The binder covers a patch of beta strands on its target, along with neighbouring loops and the C-terminal tail. The strands display arginines beside hydrophobic side chains, while the tail mixes acidic and nonpolar residues. The target is the ribosome-associated heat shock protein Hsp15 from Caulobacteraceae. Nothing here is measured in a lab: every structure and every outcome is a computer prediction.

Target sequence: MSDLGLMATSASCRVDVWLWRARFVKTRSLAAALVERGAVRLTHQGRQVRLDKPSRCVHPGDSLVFSLNERITAVRIEALGERRGPPSEARALYSPLDVVDPG

Starting minibinder, 69 residues: SEKEIEKRLKEMLSQGTVPIKELKKFLEEVLEKHRPAARRVWEILYYMFAGVSERMEEVLKNFKEGIDQ

Backbone model:
Amino acid sequence: MSDLGLMATSASCRVDVWLWRARFVKTRSLAAALVERGAVRLTHQGRQVRLDKPSRCVHPGDSLVFSLNERITAVRIEALGERRGPPSEARALYSPLDVVDPG
Amino acid sequence: SEKEIEKRLKEMLSQGTVPIKELKKFLEEVLEKHRPAARRVWEILYYMFAGVSERMEEVLKNFKEGIDQ
Repeated sequence: MSDLGLMATSASCRVDVWLWRARFVKTRSLAAALVERGAVRLTHQGRQVRLDKPSRCVHPGDSLVFSLNERITAVRIEALGERRGPPSEARALYSPLDVVDPG
Repeated sequence: SEKEIEKRLKEMLSQGTVPIKELKKFLEEVLEKHRPAARRVWEILYYMFAGVSERMEEVLKNFKEGIDQ
């Protein structure tokens, strides 16, 4: 396994950058503000945490739940992306969080 | 039916982003016209959205109170 394999196991993207790449917010500053006010919940490996630092990293397989502009969003991160691309590229970065049968 | 109401909830959430007003309207309909499905809807929403914001906590709390009446 090359060094890329080790980077993939630790591969991450700042949550504020990811929210911006996924086109949930128009600017990175707005994404950072959303995270700083405690409006974003992350689930990583089954553990839920309310984020407070925009630099907190996210990984494929994580879920994000947040509220913005009188809307609620619940998604699973599918990819980290490389840039803020067109809307179709942004939609490929996530999928709707499946409605889970809690029992 | 409960299955149909669950399907409608899943379809609403399938875009990943939902206006809270639309969700509130759906919950009011469930309590008024589809009450047997209400507990199932609450369980799904609580699992997904509990703690996400004060606004959403208020929505969930009001819905639960309606179920318990």

The binder's segment from Gly16 to Ile20 pairs its backbone with target Ala74, Ile72 and Glu70. Its third helix lies against the target's tail, and the following loop reaches target Arg41 and Arg50. Each candidate makes substitutions in the working design, meaning the best binder so far. Residues belong to the binder unless marked as the target's.

Q: Val18 shares a backbone hydrogen bond with target Ile72. Met48, in the third helix, touches target Val99 and bonds through its backbone to target Arg41. What comes of changing valine 18 to proline and methionine 48 to phenylalanine?

A: The candidate ranks far worse, and its placement on the target is too uncertain to describe contacts. Proline lacks an amide hydrogen and probably disrupts the strand pairing, though the phenylalanine may contribute.

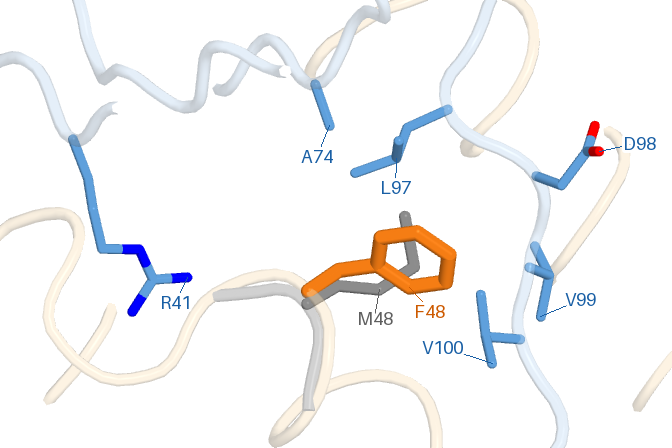
Methionine 48 to phenylalanine, laid onto the earlier pose near target Arg41 and Val99, with the old side chain gray, the new one orange and target residues blue. Dashes in these pictures mark polar contacts in a single prediction; the text follows the consensus of the predictions, so the two can differ.

Q: In the loop, the backbone of Gly51 hydrogen-bonds to target Arg50. How does glycine 51 to aspartate fare?

A: It is predicted to bind better and becomes the working design. Asp51 forms a salt bridge with target Arg50, which likely outweighs a new approach between like charges, Glu6 and target Asp101.

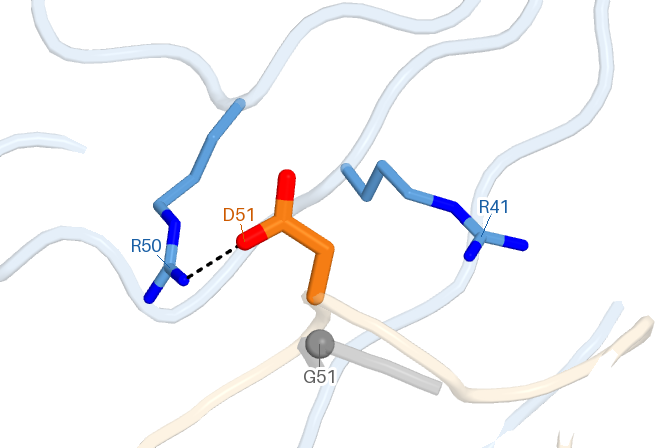
Glycine 51 to aspartate, beside target Arg41 and Arg50.

Q: Pro19, in the strand, rests against target Arg71. What about proline 19 to serine?

A: It ranks about the same and is not kept. Serine only grazes target Glu70 and Arg71, while Thr17 gains hydrogen bonds to the target strand, so small gains and losses may cancel.

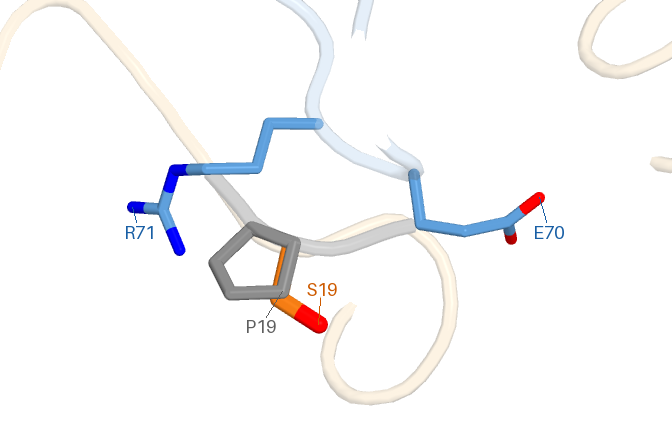
Proline 19 to serine, with target Glu70 and Arg71.

Q: Tyr47, in the third helix, lies against target Val100 and Pro102. What does tyrosine 47 to phenylalanine do?

A: Predicted binding is essentially unchanged, and tyrosine stays. Phenylalanine meets the same residues, suggesting that the ring makes this contact with little help from the hydroxyl.

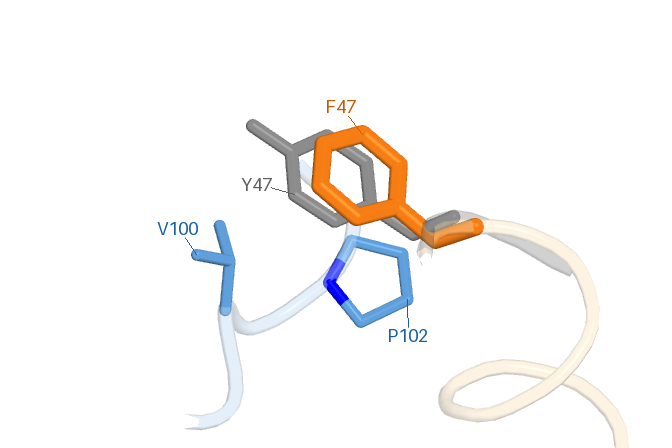
Tyrosine 47 to phenylalanine, with target Val100 and Pro102.

Q: Phe49 ends that helix against target Val65 and Ile72. What if we change phenylalanine 49 to tyrosine?

A: This candidate ranks better and is carried forward. Tyrosine keeps both hydrophobic partners, and Ile20 gains contact with target Ile72. The contacts do not show what the hydroxyl itself adds.

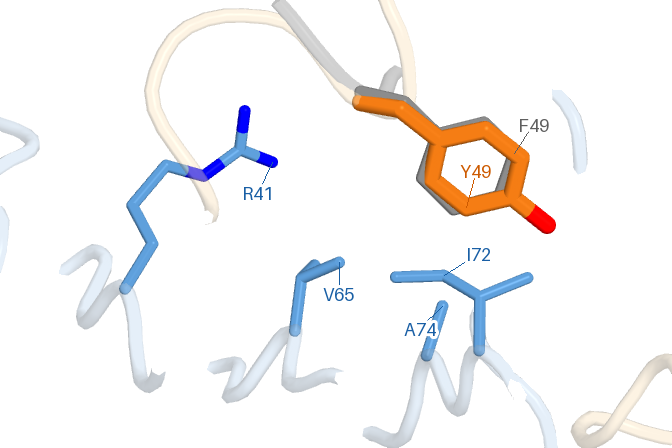
Phenylalanine 49 to tyrosine, among target Arg41, Val65, Ile72 and Ala74.

Q: In the first helix, Glu6 sits near target Asp101, and Ser14 brushes target Pro96. What follows from glutamate 6 to asparagine with serine 14 to isoleucine?

A: The pair is predicted to bind worse and is dropped. Asn6 makes no lasting contact, and Ile14 still only brushes target Pro96. Despite some gains elsewhere, Val52 leaves target Arg41 and Ser53 loses its hydrogen bond to target Ser67, losses that may outweigh any relief from repulsion.

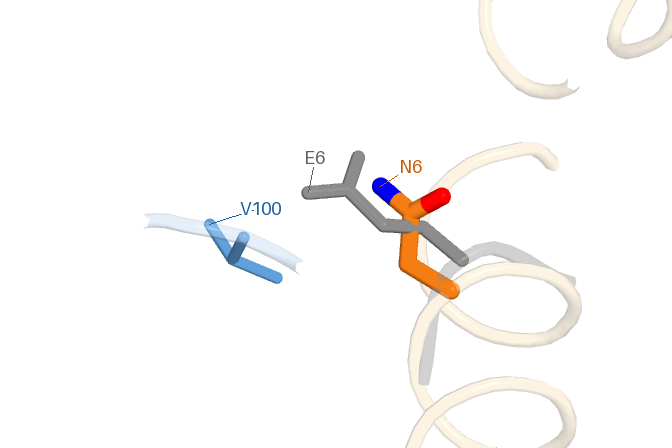
Glutamate 6 to asparagine near target Val100, with the old binder laid onto the new pose.

Q: Ala50, in the loop, offers target Arg41 a backbone hydrogen bond. How does alanine 50 to serine compare?

A: It ranks about level, so alanine remains. The backbone bond persists, and the added hydroxyl appears to find no useful partner.

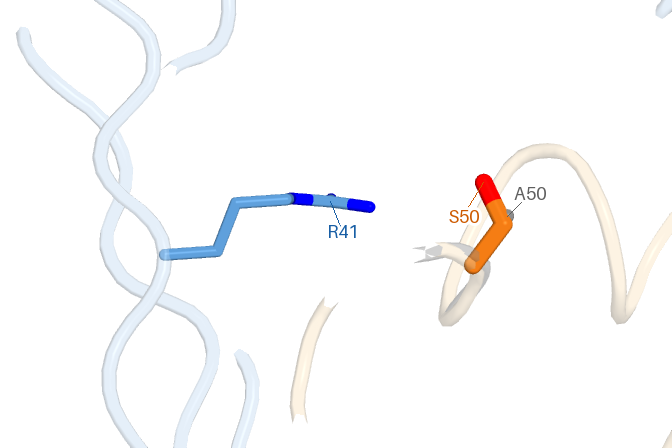
Alanine 50 to serine, beside target Arg41.

Q: In the strand, Thr17 leans on target Arg71 and hydrogen-bonds to target Thr73. Tyr49 covers target Val65 and Ile72. What about threonine 17 to glutamate with tyrosine 49 to phenylalanine?

A: This is expected to be a far weaker binder. Glu17 gains a salt bridge to target Arg71 but gives up the bond to target Thr73. Phe49 keeps the ring's partners, while Ile20 loses target Ile72. Undoing the tyrosine probably explains part of the drop, and the lost hydrogen bond may add to it.

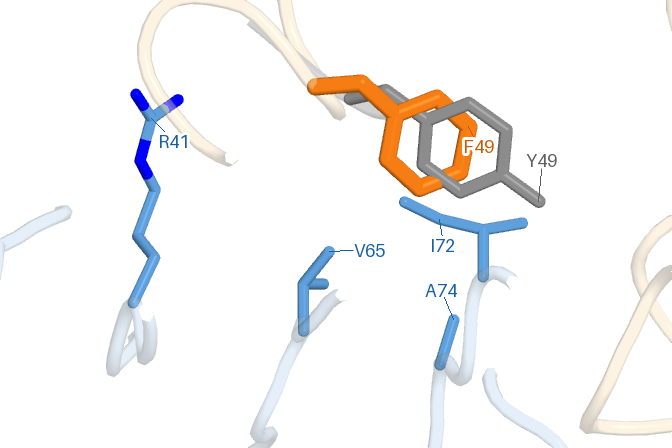
Tyrosine 49 to phenylalanine, near target Val65 and Ile72.

Q: Val52, in the loop, nestles against target Arg41, Val65 and Phe66, sharing that valine with Tyr49. What happens with tyrosine 49 to phenylalanine and valine 52 to glutamate?

A: The candidate ranks far worse. Phe49 additionally reaches target Ala74, and Glu52 forms a salt bridge with target Arg41, but it leaves target Phe66, and the bridge from Asp51 to target Arg50 disappears. A charge seems poorly suited to this partly hydrophobic spot.

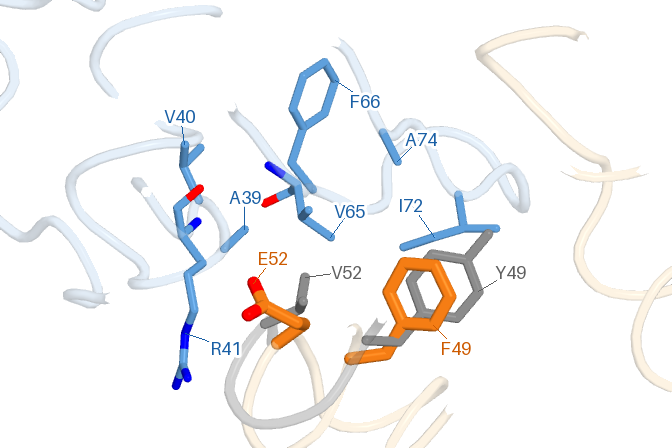
Valine 52 to glutamate and tyrosine 49 to phenylalanine, with target Arg41, Val65, Phe66 and Ile72.

Q: Take the same residues around target Val65. How does tyrosine 49 to phenylalanine fare with valine 52 to isoleucine?

A: It is predicted to bind worse. Ile52 keeps valine's partners and adds target Ser67, while Phe49 again adds target Ala74. Losing the tyrosine could account for the decline. The drop is milder than with glutamate, which suggests that position 52 prefers a hydrophobic side chain to an acidic one.

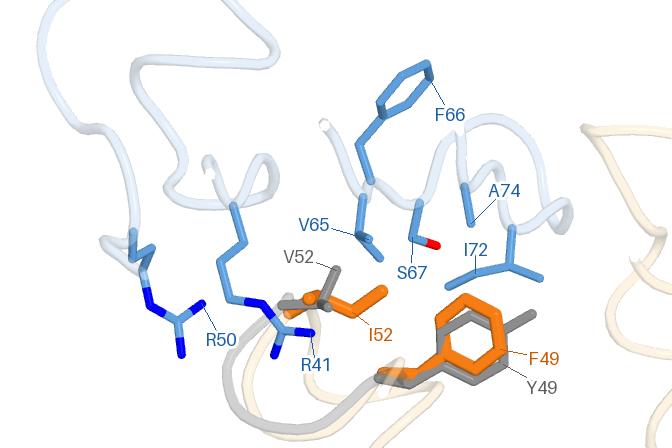
Valine 52 to isoleucine and tyrosine 49 to phenylalanine, with target Val65, Phe66, Ser67 and Ile72.

Q: Tyr49 spans target Val65 and Ile72. What does tyrosine 49 to leucine do on its own?

A: It ranks worse, so tyrosine stays. Leucine retains only target Ile72, and is probably too small to cover the patch as an aromatic ring does.

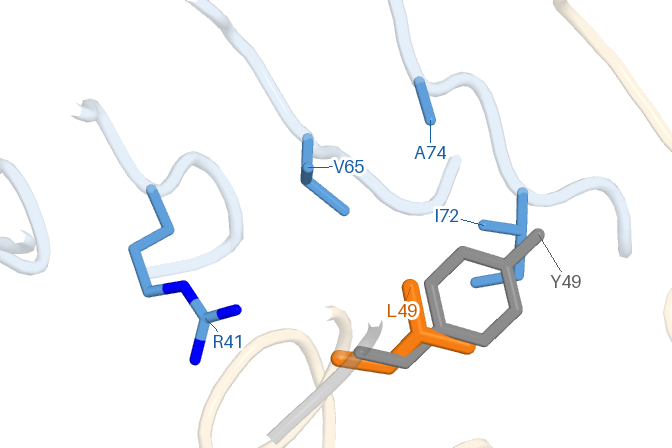
Tyrosine 49 to leucine, near target Val65, Ile72 and Ala74.

Q: Thr17 meets target Arg71 and Thr73, and Val52 meets target Arg41, Val65 and Phe66. What comes of threonine 17 to serine with valine 52 to glutamate?

A: A far weaker binder is expected. Ser17 hydrogen-bonds to both of threonine's partners. Glu52 trades target Phe66 for target Ile72, and Asp51 again loses its salt bridge. That recurring loss points toward the glutamate, although the serine's effect is not isolated.

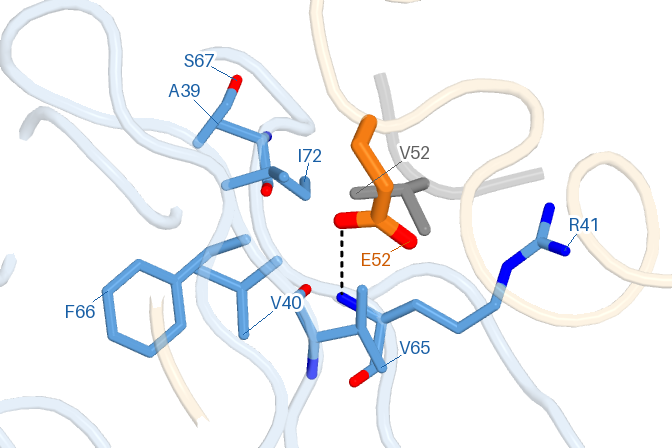
Valine 52 to glutamate, among target Arg41, Val65, Phe66 and Ile72.

Q: Met48 has its side chain on target Val99 and its backbone bonded to target Arg41. What about methionine 48 to glutamate?

A: It is predicted to bind far worse and is set aside. Both contacts survive, though Ile20 loses target Ile72. A plausible cause is repulsion from the target's tail, which carries Asp98 and Asp101.

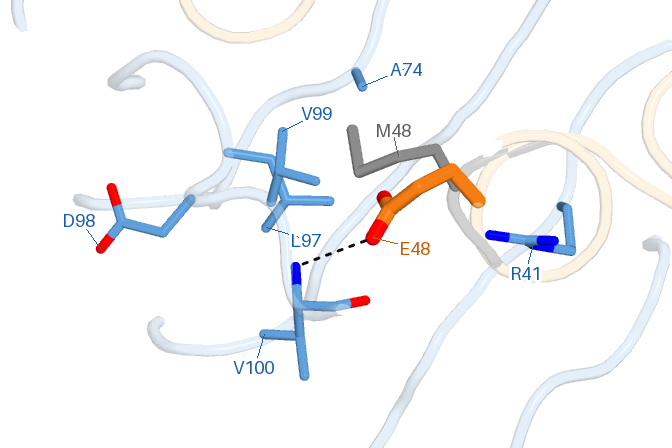
Methionine 48 to glutamate, near target Arg41, Asp98 and Val99.

Q: Leu27, in the second helix, has no persistent target contact, while Ala50 bonds through its backbone to target Arg41. What follows from leucine 27 to isoleucine with alanine 50 to glycine?

A: The candidate ranks better, and both substitutions enter the working design. Ile27 stays off the interface, Gly50 keeps the bond, and the backbone of Val52 gains a hydrogen bond to target Arg50. Glycine may let the loop settle more favorably, but an effect of Ile27 on the fold is also possible.

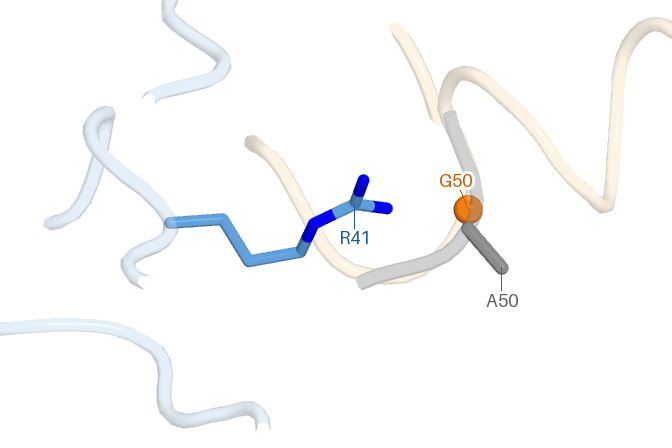
Alanine 50 to glycine, beside target Arg41.

Q: Ile20 begins the second helix, pairing its backbone with target Glu70 and resting on that residue and target Arg71. How does isoleucine 20 to asparagine fare?

A: It ranks far worse. Asn20 keeps those contacts and even adds a hydrogen bond to target Glu70. The loop's contacts rearrange, however: new salt bridges appear, while Gly50 and Val52 lose their backbone bonds to the target. Isoleucine's hydrophobic bulk may help hold the binder in position.

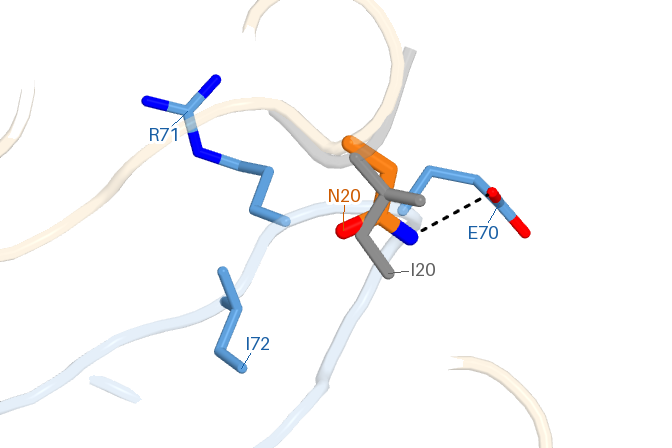
Isoleucine 20 to asparagine, with target Glu70, Arg71 and Ile72.

Q: Tyr49 lies on target Val65 and Ile72, and Asp51 pairs with target Arg50. What happens with tyrosine 49 to isoleucine and aspartate 51 to lysine?

A: The pair is predicted to bind far worse. Ile49 keeps both partners, but Lys51 offers target Arg50 only a backbone hydrogen bond, and Val52 and Ser53 lose contacts. A positive charge beside arginine is probably unfavorable, and the missing ring may also matter.

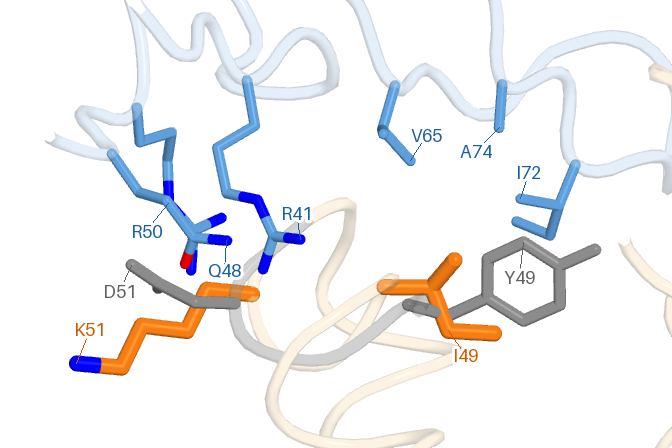
Tyrosine 49 to isoleucine and aspartate 51 to lysine, with target Arg41, Arg50, Val65 and Ile72.

Q: Val18 pairs with the backbone of target Ile72, and Glu54, in the fourth helix, just reaches target Arg50. What about valine 18 to glutamate with glutamate 54 to tryptophan?

A: This is expected to be a far weaker binder. Glu18 preserves the pairing, Trp54 finds no stable partner, and Gly50 and Val52 lose touch with target Arg41. Glutamate favors strands less than valine does, which may contribute, but the two effects cannot be separated.

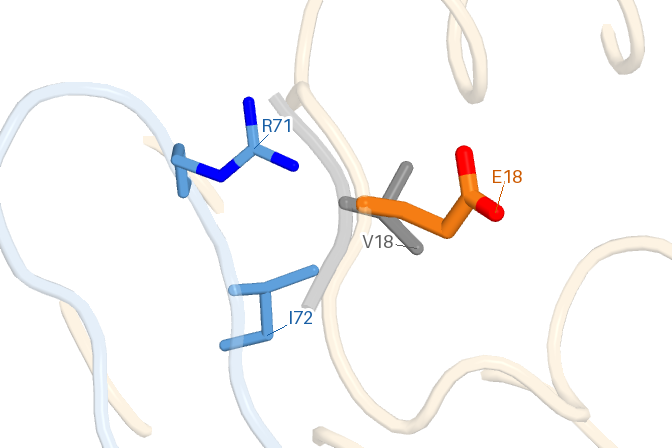
Valine 18 to glutamate, beside target Arg71 and Ile72.

Q: In the third helix, Ile44 touches target Pro102, while Met48 contacts target Val99 and Arg41. What comes of isoleucine 44 to tyrosine with methionine 48 to lysine?

A: The candidate is predicted to bind better, and both substitutions are kept. Tyr44 spreads across target Val99, Asp101 and Pro102. Lys48 retains the backbone bond to target Arg41 and trades contact with target Val99 for a hydrogen bond to the backbone of target Leu97. Glu43 also reaches target Pro102, while Lys10 and Val52 lose some contacts. Broader coverage and a positive charge plausibly suit the acidic tail, though neither substitution can be credited alone.

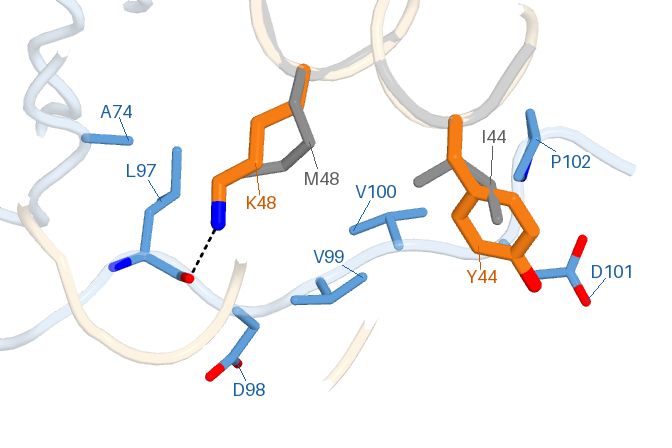
Methionine 48 to lysine and isoleucine 44 to tyrosine, along target Leu97 to Pro102.

That candidate is the best overall, ranking far better than the start, with a confidently predicted interface. It carries Ile27, Tyr44, Lys48, Tyr49, Gly50 and Asp51.

Final sequence: SEKEIEKRLKEMLSQGTVPIKELKKFIEEVLEKHRPAARRVWEYLYYKYGDVSERMEEVLKNFKEGIDQ

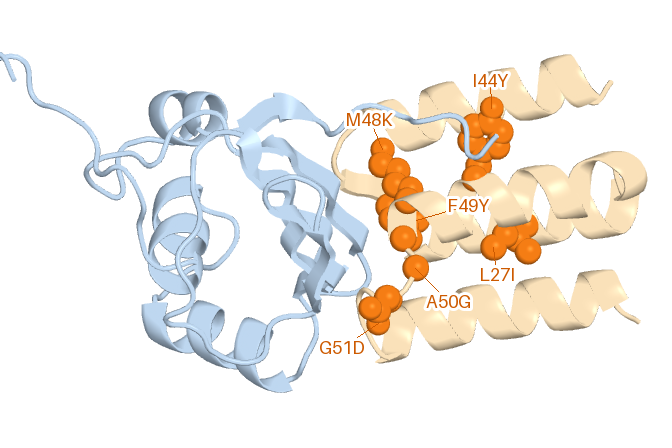
The whole final complex, with the target pale blue, the binder pale orange and side chains that differ from the start as orange spheres.

Against this target, the predictions favor a binder that pairs its backbone with the target strand, keeping Thr17 for its hydrogen bond to target Thr73 and branched hydrophobic residues at 18 and 20. Over target Val65, they favor an aromatic ring at 49, preferably tyrosine, beside valine at 52. In the loop, they favor aspartate at 51 facing target Arg50, and a small residue at 50 whose backbone meets target Arg41. Along the tail, they accept tyrosine or phenylalanine at 47 and favor Tyr44 together with Lys48, while Arg40 pairs with target Asp101.

The predictions disfavor asparagine at 20, glutamate at 48 and leucine at 49. Paired substitutions also caution against proline or glutamate at 18, glutamate at 17 or 52, and lysine at 51. Charge appears to help when it complements its surroundings and leaves neighbouring contacts largely intact, since several candidates gain a salt bridge and still rank far worse.